# Side-chain substitutions in a minibinder

Our target is a response regulatory domain-containing protein from Actinomycetota.

Target sequence: MPDVSDSTTNRKLKVLVYSDDVNVRQQVILALGRRPHPDLPELTYVEVATEPVVIQNMDAGHIDLVILDGEAVPAGGMGIAKQLKDEIYRCPPVIVLTGRPQDAWLATWSRAEAAVPHPIDPIQLAESVIALLRARVSA

Starting binder sequence: HNMTLAEELQLIFNKLENAVSDIDLSEGAARVLAFIILNMAKEDGSPEELKDALLDMAEHIPDEKLKNELKDKFSLIIKIYEEFKAEQ

Folding the sequences together gives this model.
């Protein structure tokens, strides 16, 4: 069988989590866990604290979803989202964490697929991640 | 000596924070402005190219008062950009 049978290896999905604040990264990982939905493979996480390392990982082409803290300093996640959508071939789904619900327009400007405001609601975050990853795996 | 990316962003953000302190612009939005300025400087963009990028961002703002207040700051933001480029 050609390419279809070779996909049965079910490699883990890589989720990049960007914030300069370790507590934010831990909240994201705790909310999602190892397997947020039975129809998805397990997730592994790439924790990143700085913008250049985000770009390096996205250029490498092995990330399945990226979560960017819009409140991160000094490089906020909204600008990074815009850059990724502008520059990365077949950019994977992007979720941005907004500082306020009223900042949703920054997510729209950046072309992120979803926005989740601080303080992080783990249910809302997981629902967004599950929806985007299920769409990616089905495509 | 050469500044890191993080140091450059913080420098630009500090200048912007002073310039926009009188409007209700979130810290996240101000950090986006700093990111736009730095990227434009790395591309050696003209002041007109910066203005176009600023207009594109501002048109996404749903609050008309904030949108207009930010647009009123464009001349000052462009001056910050020109000063930043001159220091490079």
């Amino acid at each position: 069988m050609p390419d279809v049978s070779d996909s049965t290896t079910n490699r883990k999905l890589k989720v990049l989590v960007y914030s300069d604040d370790v507590n934010v990264r831990q909240q994201v990982i705790l909310a999602l866990g190892r397997r947020p939905h039975p129809d998805l493979p397990e997730l592994t996480y790439v924790e990143v604290a700085t913008e250049p390392v985000v770009i390096q990982n996205m250029d490498a082409g092995h990330i399945d979803l990226v979560i960017l803290d819009g409140e991160a300093v000094p490089a906020g996640g909204m600008g990074i989202a815009k850059q990724l959508k502008d520059e990365i071939y077949r950019c994977p789904p992007v979720i941005v964490l907004t500082g306020r619900p009223q900042d949703a327009w920054l997510a729209t400007w950046s072309r992120a697929e979803a926005a989740v405001p601080h303080p992080i609601d783990p249910i809302q975050l997981a629902e967004s991640v599950i929806a985007l990853l299920r769409a990616r795996v089905s495509a | 000596h050469n500044m890191t990316l993080a140091e450059e962003l913080q420098l630009i953000f500090n200048k912007l924070e002073n310039a926009v302190s009188d409007i209700d612009l979130s810290e996240g939005a101000a950090r986006v402005l700093a990111f736009i300025i730095l990227n434009m400087a790395k591309e050696d963009g003209s002041p007109e190219e910066l203005k176009d990028a600023l207009l594109d961002m501002a048109e996404h703002i749903p609050d008309e008062k904030l949108k207009n207040e930010l647009k009123d700051k464009f001349s000052l933001i462009i001056k910050i950009y020109e000063e930043f480029k001159a220091e490079q």

Every structure and outcome here is a model's prediction, not an experimental result.

## Round 1: R31L+V32W

The R31L+V32W variant's predicted affinity for the target drops sharply. In the starting binder, helix 2 rests R31 against target V73, and V32 against target M78, L106 and W109. The variant cannot be placed reliably, leaving no new contacts to inspect. Tryptophan may overfill valine's space, but we cannot separate the two substitutions. The starting design remains the parent, our best so far.

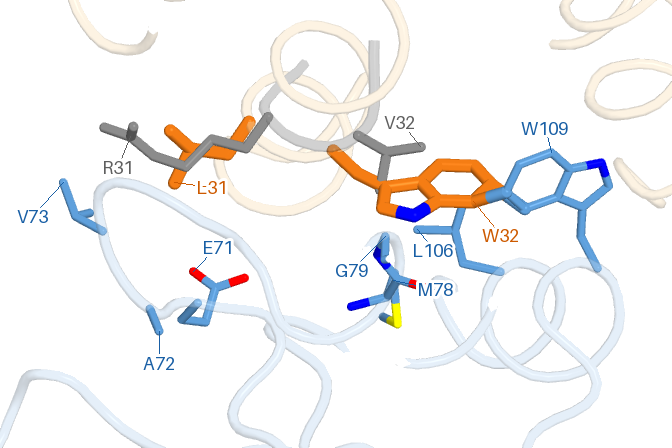
R31L+V32W near target V73, M78, L106 and W109, with old side chains gray, new ones orange and target residues blue. Only one of the repeated predictions is pictured each time, with dashes for its possible hydrogen bonds; the description keeps to bonds found in a majority of the models.

## Round 2: E27S

We make one change, E27S, and the outcome is a large improvement in predicted binding. On helix 2, the glutamate only grazes target V73. Serine hydrogen-bonds to target E71, as does the backbone of binder G28. Removing a negative charge probably lets this helix settle beside the acidic target residue. E27S is carried forward.

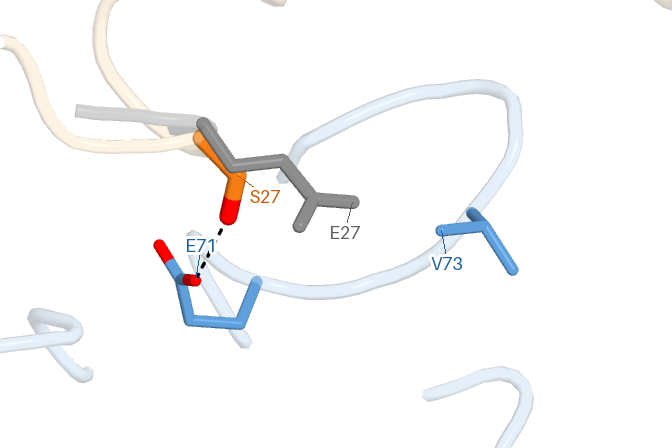
E27S beside target E71 and V73.

## Round 3: S27E+K51E

S27E+K51E disfavors binding in the model. Restoring glutamate at binder position 27 costs both hydrogen bonds to target E71. The binder's position 51, on helix 3, makes no lasting contact with either side chain, so the reversal is the likelier cause. We keep the parent.

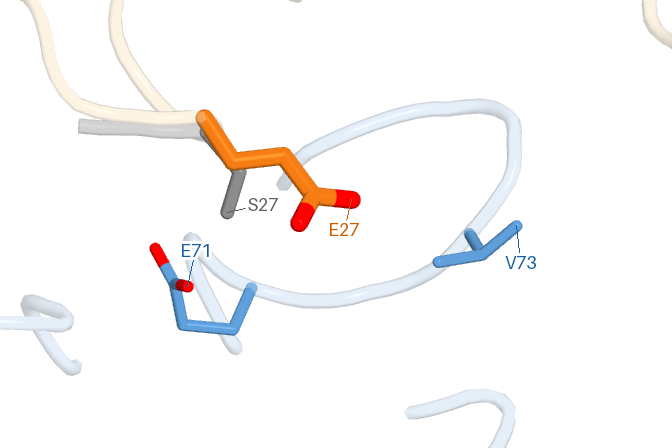
S27E beside target E71 and V73.

## Round 4: P62F

With P62F, interaction with the target is expected to weaken. Proline and phenylalanine both lie against target W105 from this binder loop, while binder H60 loses its contact with that tryptophan. Proline's rigidity may help shape the loop, and we retain it.

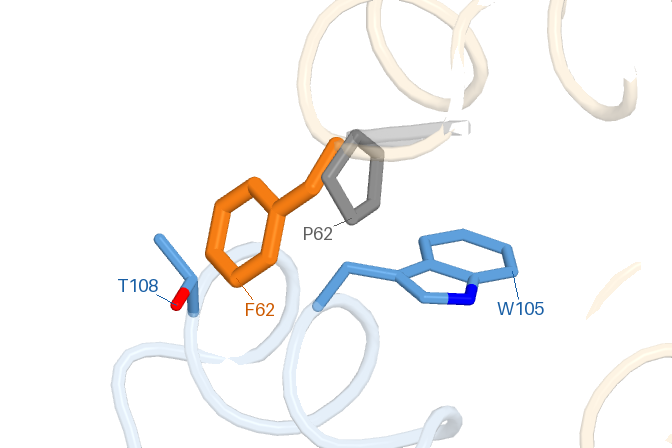
P62F near target W105 and T108.

## Round 5: L5R+Q10Y

Next comes L5R+Q10Y; relative to the parent, predicted binding improves. Both positions are on helix 1. In this parent L5 has no stable contact, whereas arginine lies against target E51 and forms a salt bridge with it. Binder Q10 only brushes target P74, whereas tyrosine covers both V73 and P74. Charge pairing and added nonpolar contact could each help, and both substitutions go forward.

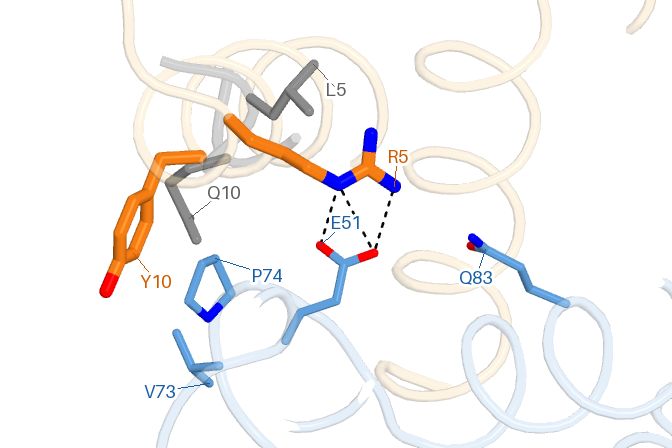
L5R+Q10Y with target E51, V73, P74 and Q83.

## Round 6: H60F

If we make H60F, predicted binding stays about the same. From helix 3, either ring leans on target T108 and W109, so a more hydrophobic one appears to add little. The parent stands.

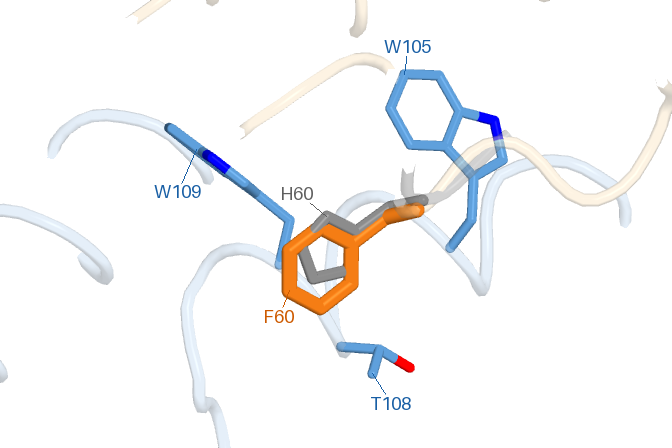
H60F near target W105, T108 and W109.

## Round 7: Y10Q+L50M

The Y10Q+L50M variant's computed affinity is roughly maintained. Glutamine only skims target V73 and P74, although binder R31 picks up contact with that proline. Binder position 50 has no persistent contact either way. Tyrosine thus looks dispensable, hinting that arginine matters more in round 5. The parent is unchanged.

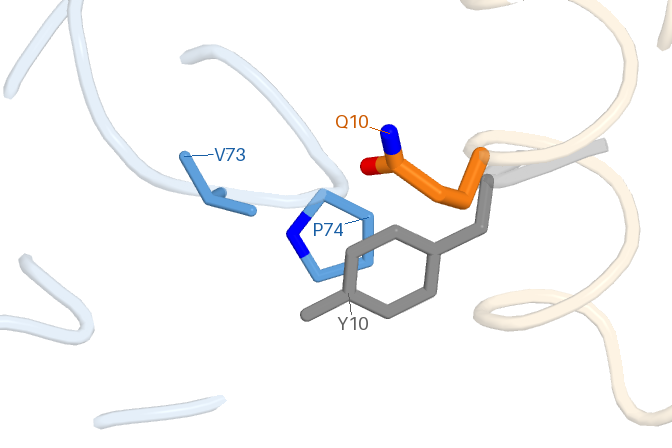
Y10Q beside target V73 and P74.

## Round 8: R31W

The change is now R31W, and the result is a decline in predicted binding. Arginine lies along target V73 and G76; tryptophan keeps V73 but trades G76 for P74. A flexible, polar side chain may suit this target loop better than a broad ring. Arginine stays.

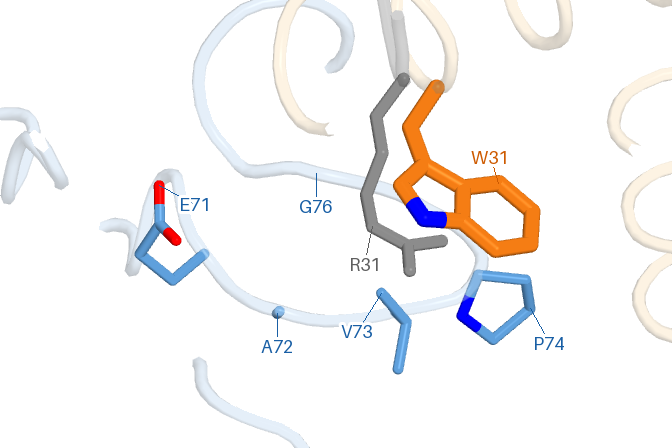
R31W with target V73, P74 and G76.

## Round 9: F35G+N39D

F35G+N39D, within helix 2, has a roughly neutral influence on modelled binding. Binder F35 contacts target E51, G79, I80 and Q83, and binder N39 grazes that glutamine. Neither replacement holds a contact, and binder V32 also loses target L106. The contacts do not explain why this costs so little. We keep the parent.

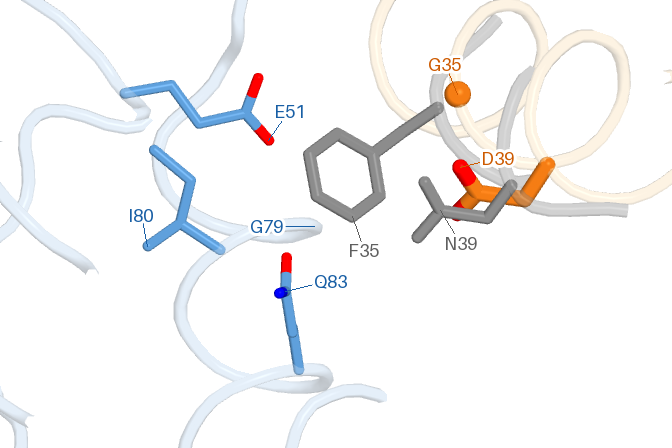
F35G+N39D near target E51, G79, I80 and Q83.

## Round 10: R31V

Under R31V, the interaction is predicted to be disfavored. Where arginine rests on target V73 and G76, valine only skims the loop from A72 to G76. Both a large and a small hydrophobic replacement now fall short, suggesting that arginine's combination of reach and polarity matters. The parent stands.

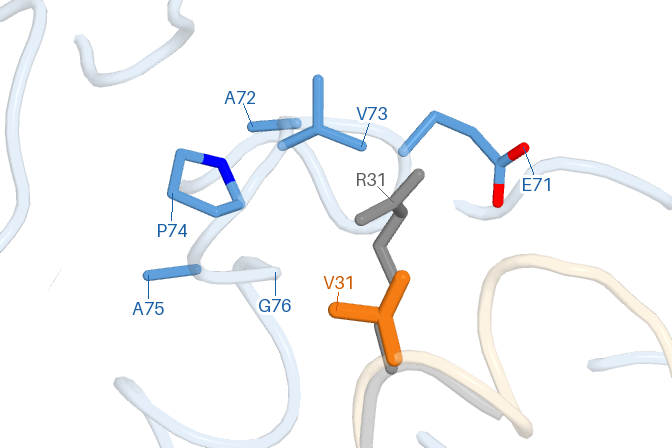
R31V along the target loop from E71 to G76.

## Round 11: A30I+H60R

We turn to A30I+H60R; against the parent, computed binding improves. Binder position 30, on helix 2, has no lasting target contact before or after. At binder position 60, arginine keeps target W109 but gives up T108.

Elsewhere, binder R31 gains a hydrogen bond to the backbone of target A72, binder F35 exchanges target E51 and I80 for W109, and binder S27 loses its bond to target E71. The benefit may come from this resettling, but neither substitution can claim it alone. Both join the parent.

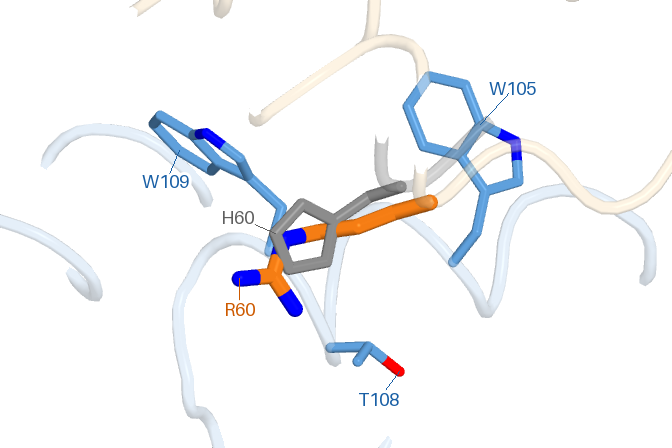
H60R near target W105, T108 and W109.

## Round 12: G28A+A29M

If we introduce G28A+A29M, binding is expected to suffer. On helix 2, the backbone of G28 bonds to target E71, whereas alanine makes only glancing contacts. Methionine meets the same target residues as binder A29, namely W105 and L106. Binder R31 also loses its bonds to the target backbone at A72 and P74. Extra bulk plausibly shifts the helix, and we take neither substitution.

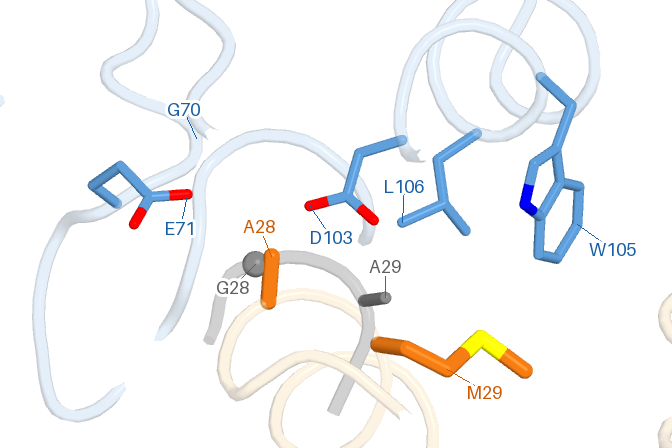
G28A+A29M among target G70, E71, D103, W105 and L106.

## Round 13: Y10M

The Y10M variant's predicted affinity holds about level. Methionine retains contact with target P74 and gives up V73. As in round 7, this binder position appears tolerant. The parent keeps tyrosine.

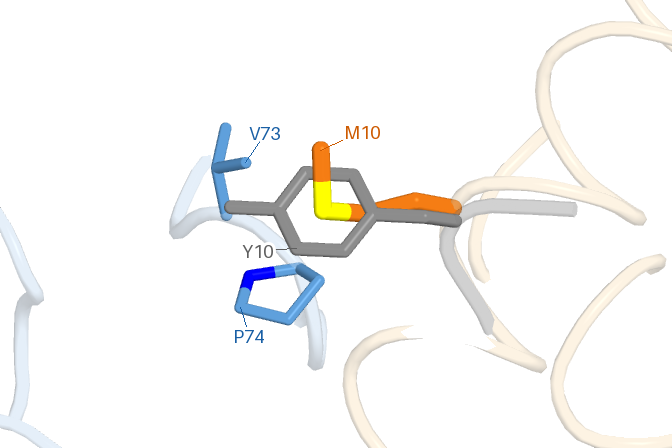
Y10M beside target V73 and P74.

## Round 14: F35Q+M57Y

We make a double change, F35Q+M57Y, and the outcome is a steep decline in modelled binding. Glutamine keeps target G79, touches A75 and bonds to the G76 backbone, but loses phenylalanine's contacts with K82, Q83 and W109. On helix 3, tyrosine adds target L106 to methionine's partners, W105 and W109.

Meanwhile, binder R31 loses its bonds to the target backbone, and binder A29 leaves target W105. Since round 9 tolerates losing phenylalanine, crowding by tyrosine is plausible, though a poorly accommodated glutamine could also be responsible. The parent stays.

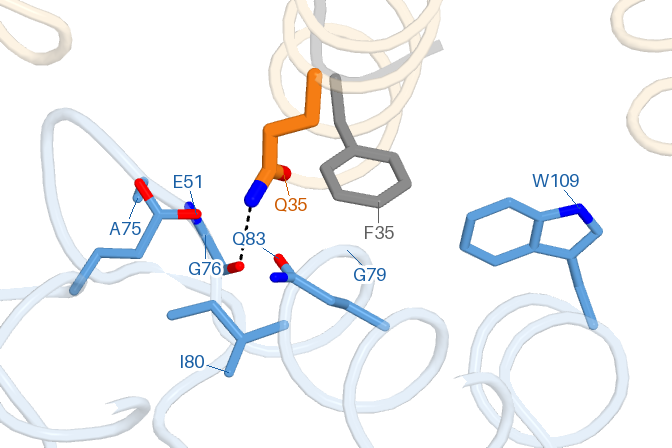
F35Q near target A75, G76, G79, Q83 and W109.

## Round 15: D56E

D56E, within helix 3, has little influence on predicted binding. Aspartate scarcely reaches target K82 and W109, while the longer glutamate forms a salt bridge with that lysine. Binder F35 loses contact with target W109, perhaps offsetting any benefit. We keep aspartate.

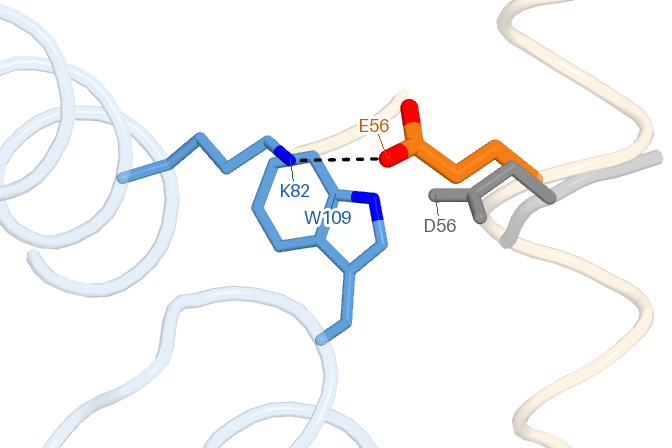
D56E with target K82 and W109.

## Round 16: R5H+G28T

With R5H+G28T, the computed interaction weakens. Histidine touches target E51 and P52, but replaces the salt bridge with a hydrogen bond. Threonine still bonds to target E71 and adds contact with L106, which binder A29 loses. Binder D24 and S26 also lose their hold on target R100. Weaker charge pairing, added bulk or both may be responsible, and the parent stands.

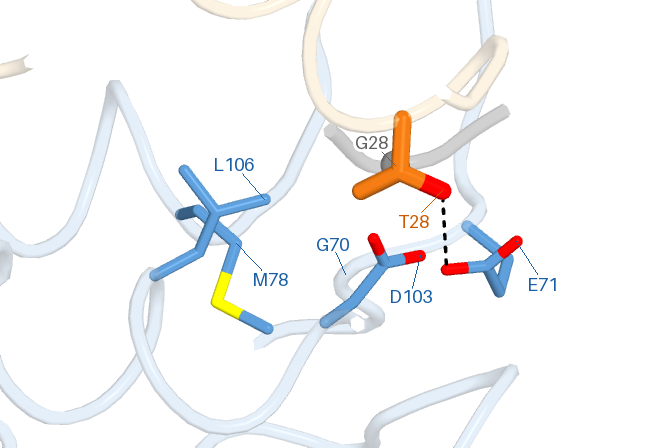
G28T among target G70, E71, M78, D103 and L106.

## L5R+Q10Y+E27S+A30I+H60R

Our best design is the parent from round 11, predicted to bind far better than the start.

Final binder sequence: HNMTRAEELYLIFNKLENAVSDIDLSSGAIRVLAFIILNMAKEDGSPEELKDALLDMAERIPDEKLKNELKDKFSLIIKIYEEFKAEQ

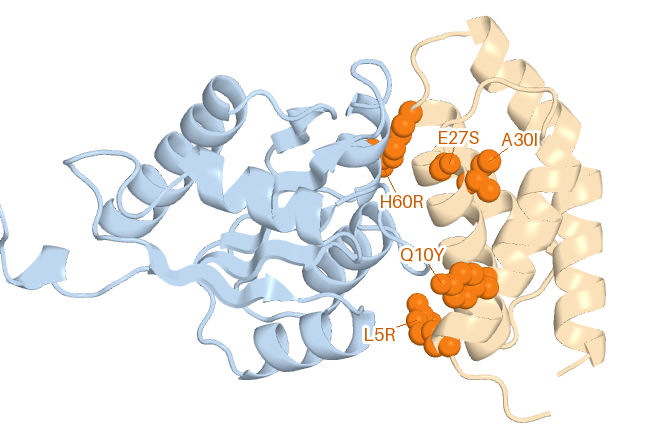
The final complex, with the target pale blue, the binder pale orange and side chains that differ from the start as orange spheres.

So what does this target want? Near its E71, the predictions favor small, uncharged binder residues: serine rather than glutamate at 27, followed by G28 and A29. They favor arginine at binder position 31, bonding to the target loop's backbone, and probably at 5, pairing with target E51.

Around target W105, L106 and W109, the preferred design presents nonpolar A29, V32, I36, M57, I61 and P62, with R60 alongside. Its D24 and S26 supply polar contacts to target R100 and D103. Binder position 10 is tolerant, and F35 may matter less than its contacts suggest.

The predictions discourage hydrophobic replacements for binder R31 and phenylalanine in place of P62. They also caution against enlarging binder positions 28, 29, 32 and 57, although that evidence comes entirely from paired substitutions.